# Mutations at the interface of a minibinder with a Nocardia CSD domain-containing protein

The target was a CSD domain-containing protein from Nocardia, possibly a single domain of it.

Target sequence: MPVDDKLPGWQRGQVTWFNAEKGFGYLTSASGDAVFVDYRTIDMPGYKTLSPGQTVVFTVTHTSGGPEATQVLPYPHAGDES

Starting binder: SNPLLEELSEEELRAIKIEALKEPIKMLQARIDKIEAGEDEEAEGLSDEEKEALKKTLKRNKKAFSKLLKKLQA

Co-folded model of the target and the binder:
């Protein structure tokens, strides 16, 4: 089943920066929040990486160091027809 | 987390986030600067009003990253 920002707990964002060698980076949520992302939360086959400007959907938890993504999916079903 | 992040103390992870936050701030500012200079390809064809709205959004996003950076450095 496709996951998108209409499911409870999921929201849309964009990748702002990601270091593929170190395996972490930051998203900007649709509401404008900075969210830390770690490669292990990226749910995709193969090499787990993200590109700046890439649209994702994600779940989040709040930590003392700010919001952190708990699951991140590329957003392939939204706008696939492009 | 990747193996390096899993072995880190809270303090070490905070230091990593502080350094990493500088990159999105730099990228957002660089894009704002390109739009102001008329050099941003994705802004080509936008009206002046649309360019201002885009810059406002980028500045808001940059402010959110800067605020988090300041919080972590405190």
């Amino acid at each position: 089943m496709p996951v998108d920002d209409k499911l409870p707990g999921w929201q849309r964002g964009q990748v702002t920066w990601f270091n593929a060698e170190k395996g972490f980076g930051y998203l900007t949520s649709a509401s404008g929040d900075a969210v830390f992302v770690d490669y292990r939360t990226i749910d995709m086959p193969g090499y787990k990486t993200l590109s700046p400007g890439q649209t994702v959907v994600f779940t989040v938890t709040h930590t003392s160091g700010g919001p952190e993504a708990t699951q991140v999916l590329p957003y392939p079903h939204a706008g696939d027809e492009s | 987390s990747n193996p390096l992040l899993e072995e880190l103390s809270e303090e070490e992870l905070r230091a990593i986030k502080i350094e990493a936050l500088k990159e999105p701030i730099k990228m957002l500012q660089a894009r704002i600067d390109k739009i102001e200079a008329g050099e941003d390809e994705e802004a080509e064809g936008l009206s002046d009003e649309e360019k201002e709205a885009l810059k406002k959004t980028l500045k808001r996003n940059k402010k959110a990253f800067s605020k988090l950076l300041k919080k972590l450095q405190a």

All structures and binding outcomes described here were computed predictions, and none was measured experimentally.

## The binder helices and the target's aromatic residues

With E6K, A20L, K71R and L72E, the binder of trial 1 was predicted to rank far below its parent sequence, the starting design. No reliable pose was obtained. Binder A20, in helix 1, had rested against target W17, F24 and Y26, where leucine may have been too bulky, although any of the mutations could have contributed.

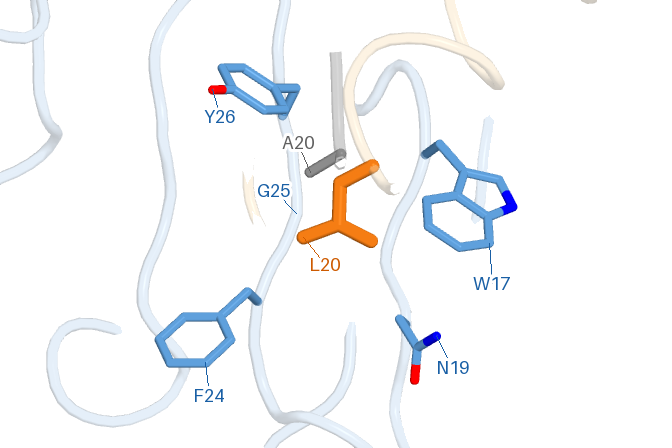
A20L beside target W17, F24 and Y26, with the old side chain gray, the new one orange and target residues blue. Dashes in these pictures mark polar contacts in a single prediction; only those that persist from model to model count as bonds in the text.

Trial 2 combined S1I, E6I, F65L and L72F, which lowered predicted binding. In helix 2 of the binder, L65 kept the phenylalanine's contacts with target T16 and Y26 but no longer reached A34. Hydrogen bonds formed elsewhere, while helix 1 lost packing against target T16 and P52, which may have outweighed them.

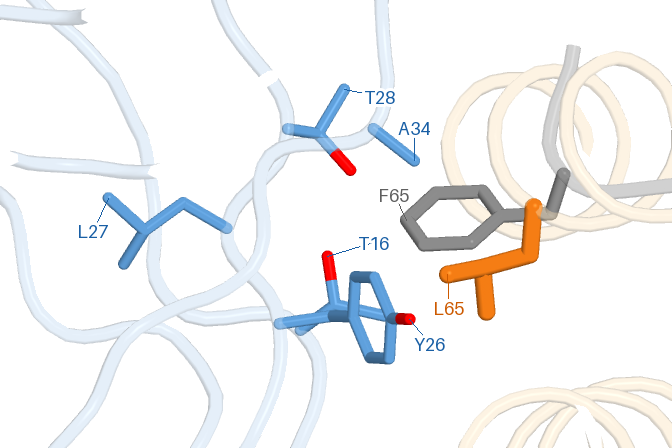
F65L with target T16, Y26, T28 and A34.

Following E10V, L13M, P24F and L28I in trial 3, the binder was expected to bind much less tightly. The complex could not be modelled with confidence. Binder P24 had lain against target T16 and W17, with L28 also on T16, so a phenyl ring and a β-branched side chain may have crowded this patch.

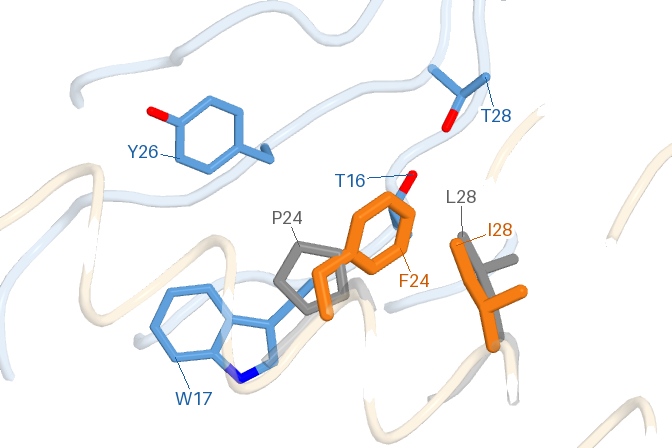
P24F and L28I, overlaid on the earlier pose, with target T16, W17 and Y26.

Carrying E6D and A20G, the binder of trial 4 was improved in predicted binding and became the parent sequence. Binder position 6, in the N-terminal loop, had made no stable contact, but aspartate formed a salt bridge with target R40. G20 only grazed the aromatic rings that alanine had packed against, and the backbone of binder K17 gained a hydrogen bond to target Y26. Losing the methyl group perhaps let the helix settle closer, but the two mutations were not tested separately.

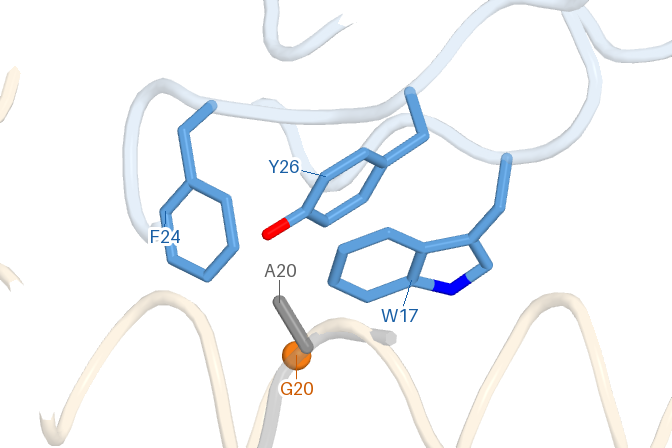
A20G with target W17, F24 and Y26.

## The surface around target T16, Y26 and T28

One would have expected the P24E, R60N variant of trial 5 to bind far more weakly than the parent sequence. It had no dependable pose. Glutamate put a charge where binder P24 had met target T16, W17 and Y26, a plausible cost on a largely nonpolar surface. Binder R60 had only brushed target A30 and G32.

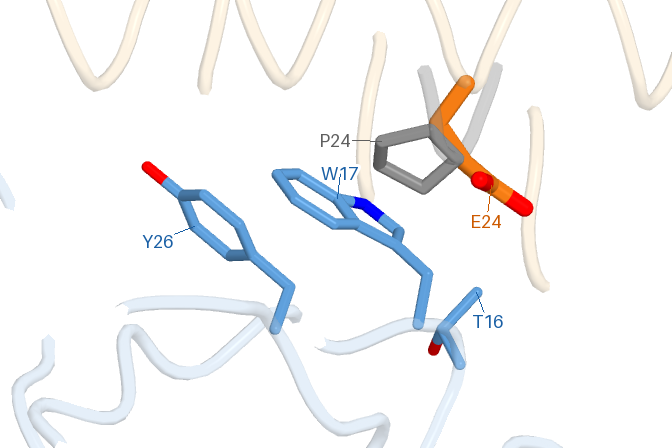
P24E with target T16, W17 and Y26.

With L21M, M27L, L68M and K71N, the design in trial 6 likely ranked below the parent sequence. Binder M21 stayed on target Y26, and M68 packed more closely against Y26, A34 and G66. However, binder L27 kept target W17 while losing P52, suggesting that methionine's length was needed to span both, and N71 lost the lysine's faint contacts.

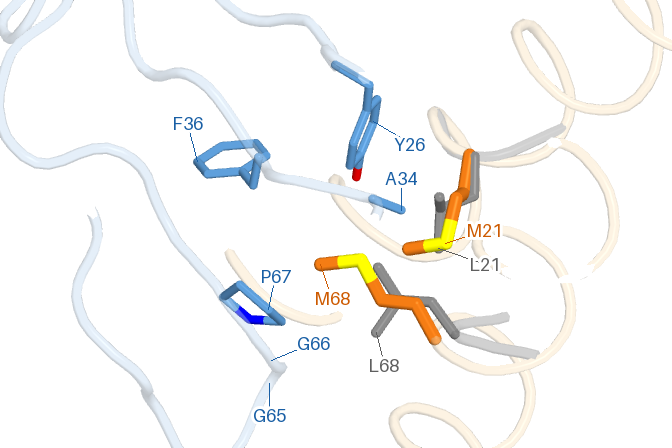
L68M and L21M with target Y26, A34 and G66.

In trial 7, E23M, P24S, L46Y and F65H raised predicted binding, and all were carried forward. Binder S24 replaced proline's packing with a hydrogen bond to target W17, as the backbone of G20 also bonded to that residue. Binder H65 preserved the phenylalanine's packing on target T16, Y26 and A34 and added a hydrogen bond to T28. Binder M23 lay on target W17 as glutamate had, and Y46 stayed off the interface. Uncharged polar groups thus appeared to suit this surface, although no mutation could be credited alone.

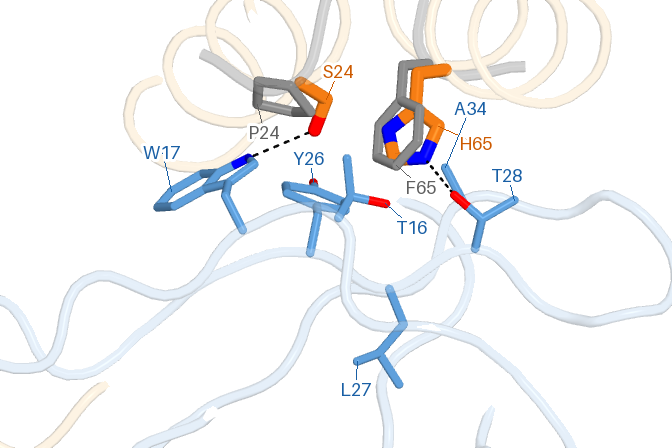
F65H and P24S with target T16, W17, Y26, T28 and A34.

Following L4F, I16Y, H65F and L72A in trial 8, binding was predicted to be much weaker. No trustworthy pose emerged. Phenylalanine could not form the histidine's hydrogen bond to target T28, but it had been accommodated in earlier designs. Crowding of target F24 and F36 by binder Y16, or reduced cover of target G65 by binder A72, may therefore have contributed.

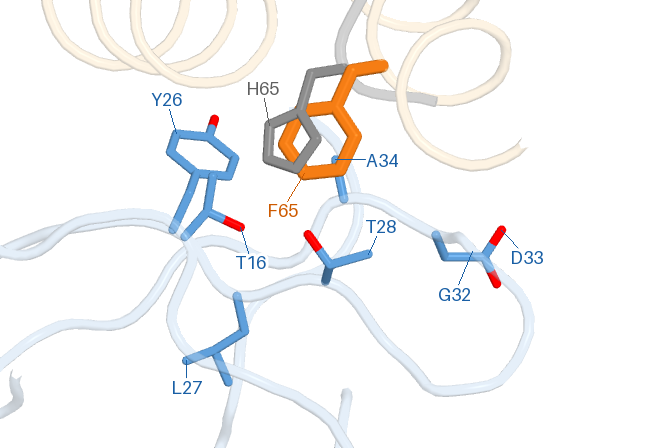
H65F with target T16, Y26, T28 and A34.

Carrying L13H, I16S, L21W and N61Y, the binder of trial 9 was severely impaired in predicted binding. Its placement was uncertain. The first two mutations put polar groups where aliphatic side chains had covered target F36 and F24, and the others put large rings at contacts with target Y26 and T28. Both poorer nonpolar packing and crowding were plausible.

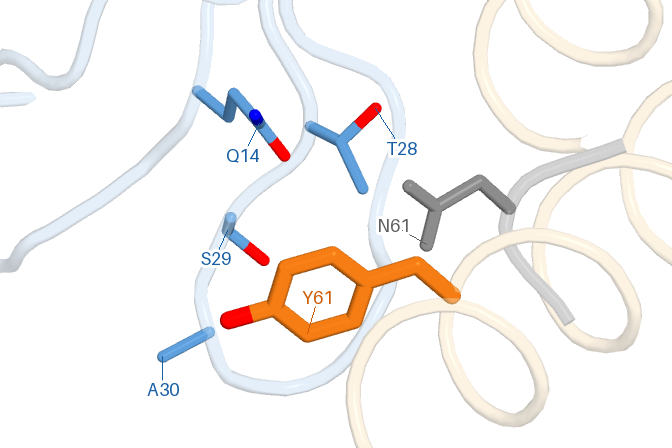
N61Y with target Q14, T28, S29 and A30.

The E10D, I16V, M23R and H65D variant of trial 10 was expected to bind far more weakly than the parent sequence. Binder D65 lost the histidine's packing and its hydrogen bond to target T28, retaining only glancing contact with G32 and A34. A short, charged side chain probably filled this site poorly. Binder V16 kept target F24 but not F36, and R23 remained on target W17.

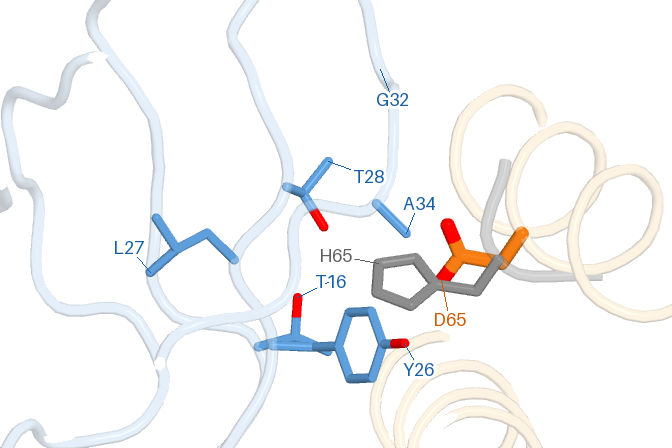
H65D with target T16, Y26, T28, G32 and A34.

## The target loops and neighboring strands

With L5I, E10Q, K17V and S24D, the binder of trial 11 likely ranked far below the parent sequence. It could not be placed reliably. Binder K17 had packed against target F36 and G65, hydrogen-bonded to T63 and formed a salt bridge with E68, a combination beyond valine's reach and chemistry. Binder D24 also introduced a charge beside target W17.

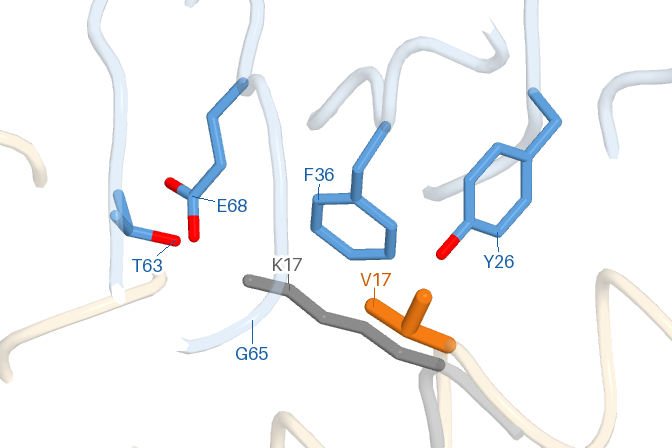
K17V, overlaid on the earlier pose, with target F36, T63, G65 and E68.

In trial 12, A64N and L69K sharply lowered predicted binding. The pose shifted, and binder position 64 moved from target D33 to G65 and G66. Binder R60 gained a salt bridge with target D33, but helix 1 lost contacts with target T16, W17 and G65. Neither leucine nor lysine at binder position 69 held a contact with the target, so any effect there was presumably indirect, perhaps through packing between the helices.

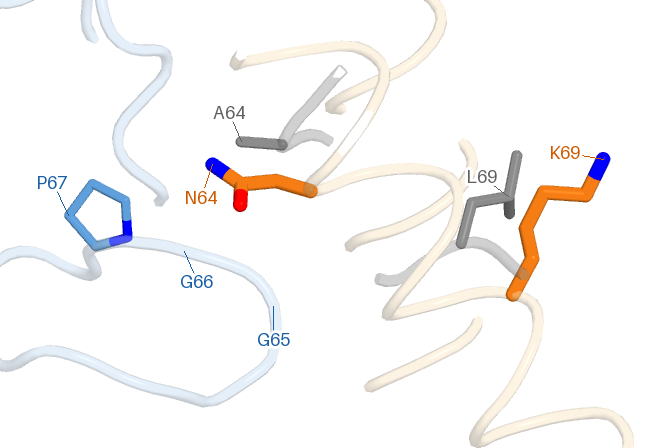
A64N and L69K with target G65, G66 and P67, the old binder overlaid on the new pose.

Following D6E, L13Y, G20L and L68M in trial 13, the binder was predicted to bind much less tightly. Binder E6 lost the salt bridge to target R40, although Y13 hydrogen-bonded to that arginine. Binder L20 packed against target F24, G25, Y26 and F36, but the hydrogen bonds from binder positions 20 and 24 to target W17 disappeared. The added bulk probably kept the helix from its earlier fit, consistent with trial 1.

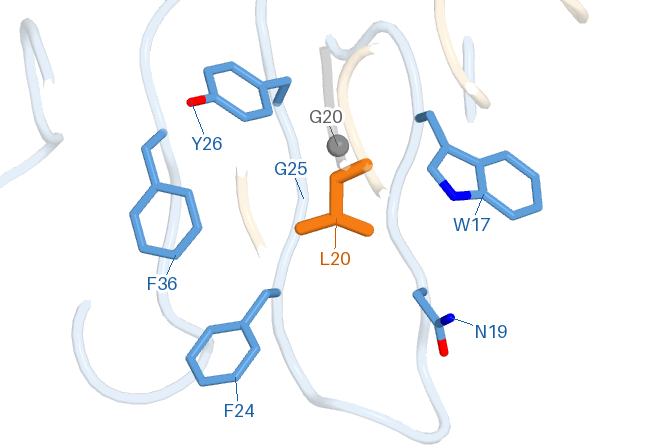
G20L with target W17, F24, G25, Y26 and F36.

Carrying E11D, I16V, K59R and A64N, the design in trial 14 was improved in predicted binding and became the parent sequence. Binder N64 exchanged alanine's contact with target D33 for packing on G32 and a hydrogen bond to the backbone of S31. Binder R60 and N61 also engaged this target loop, apparently offsetting the packing that H65 lost on target T16 and Y26. Binder V16 stayed on target F24, while D11 and R59 made no stable contact. The result suggested that A64N and I16V had not alone caused the predicted losses in trials 12 and 10.

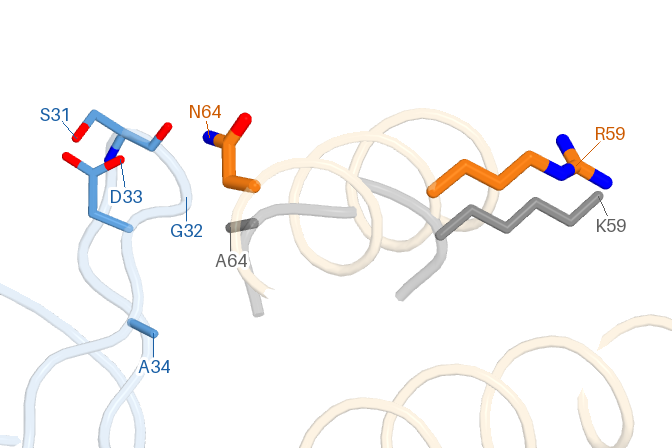
A64N and K59R with target S31, G32, D33 and A34.

## The N-terminal loop and the contacts around target Y26

One would have expected the P3M, K63R variant of trial 15 to bind about as tightly as the parent sequence, which was retained. Binder M3 only skimmed target K22, and position 63 remained out of contact, in keeping with peripheral roles for both.

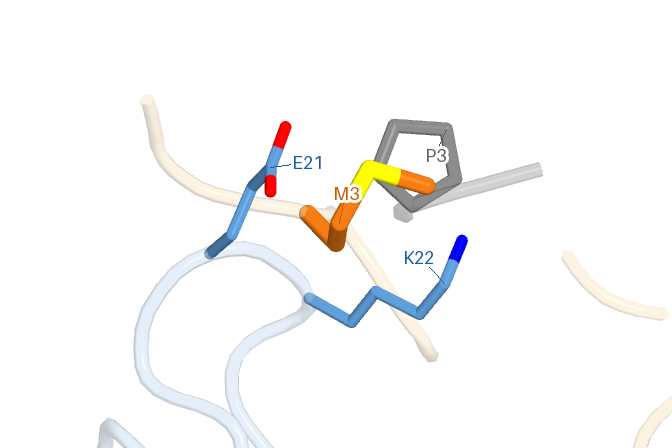
P3M with target E21 and K22.

With L21F and L28M, the binder of trial 16 likely ranked far below the parent sequence. No convincing pose was found. The binder leucines had packed on target Y26 and T16, respectively. Both replacements were hydrophobic, so shape was a more likely cause than polarity.

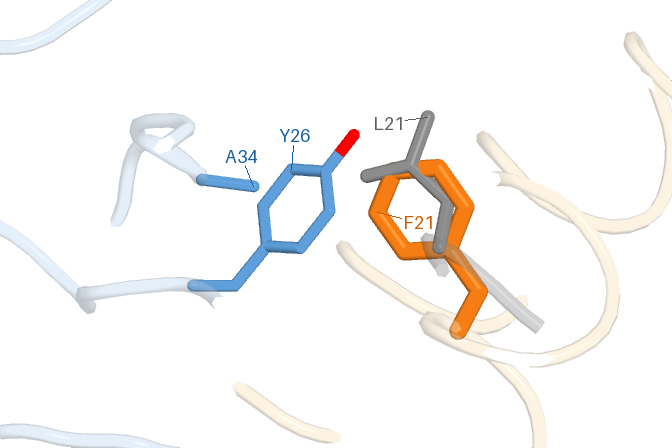
L21F with target Y26 and A34.

In trial 17, L5V, L21R, L28F and R60S greatly lowered predicted binding. Binder position 5 left target F24 and F36 for K22, G23 and Y39, and S60 lost the arginine's hold on target A30 and S31. Binder R21 gained hydrogen bonds to the target backbone, and F28 stayed on target T16. The new contacts apparently did not compensate, as helix 1 also lost interactions with target W17, P52 and G65.

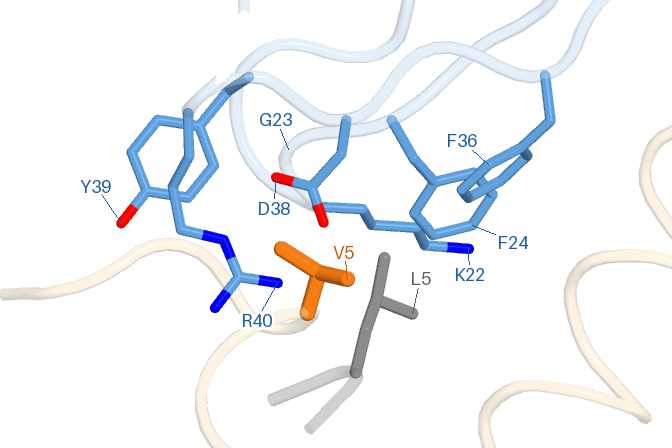
L5V with target K22, F24, F36, D38 and Y39.

Following D6E, L21M, N61L and L72V in trial 18, binding was expected to weaken greatly. The pose was unresolved. D6E altered the partner of target R40, as in trial 13, and N61L removed a polar amide beside target T28 and G32. Either might have mattered, whereas binder M21 had still allowed a pose in trial 6.

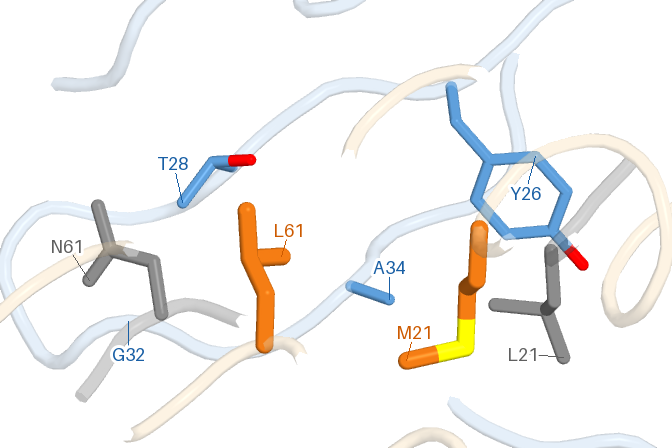
N61L and L21M, overlaid on the earlier pose, with target Y26, T28, G32 and A34.

Carrying K17N, M23Y, L28V and L68F, the binder of trial 19 was heavily impaired in predicted binding. No pose was credible. Asparagine could not replace the lysine's salt bridge with target E68, echoing trial 11, while the other mutations reshaped contacts with target W17, T16 and G66. Their separate effects remained unknown.

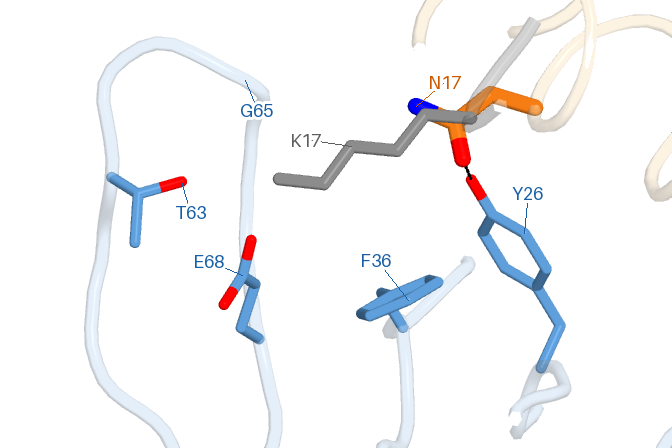
K17N with target F36, T63, G65 and E68.

## The interface as a whole

The best design was that of trial 14, which had a confidently modelled interface and was predicted to bind far better than the starting binder. It carried E6D, E11D, I16V, A20G, E23M, P24S, L46Y, K59R, A64N and F65H.

Final binder: SNPLLDELSEDELRAVKIEGLKMSIKMLQARIDKIEAGEDEEAEGYSDEEKEALKKTLRRNKKNHSKLLKKLQA

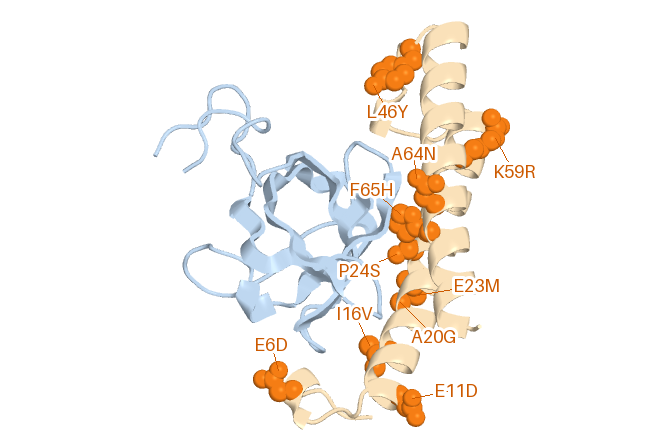
The final complex, with the target pale blue, the binder pale orange and side chains that differ from the start as orange spheres.

The predictions favored a close fit of helix 1 to the target's aromatic surface. Binder G20 and S24 supplied hydrogen bonds to target W17, flanked by flexible M23 and M27, the latter also reaching target P52. Aliphatic binder residues covered the remainder, with L5 and V16 on target F24, L21 on Y26 and L28 on T16.

Around this core, the favored designs paired binder D6 with target R40 and binder K17 with target E68. Along helix 2 they placed hydrogen-bonding side chains, R60, N61, N64 and H65, against target T28 and the A30–G32 segment, while binder L68 and L72 lay on target G66 and G65.

The predictions disfavored variants with bulk at binder position 20, aromatic rings at 16 or 21, acids at 24 or 65, glutamate at 6, or a replacement for K17 or L28. Because every trial combined mutations, these preferences remained inferences about individual positions. Additional contacts were not enough when the existing fit against target T16 and W17 was lost.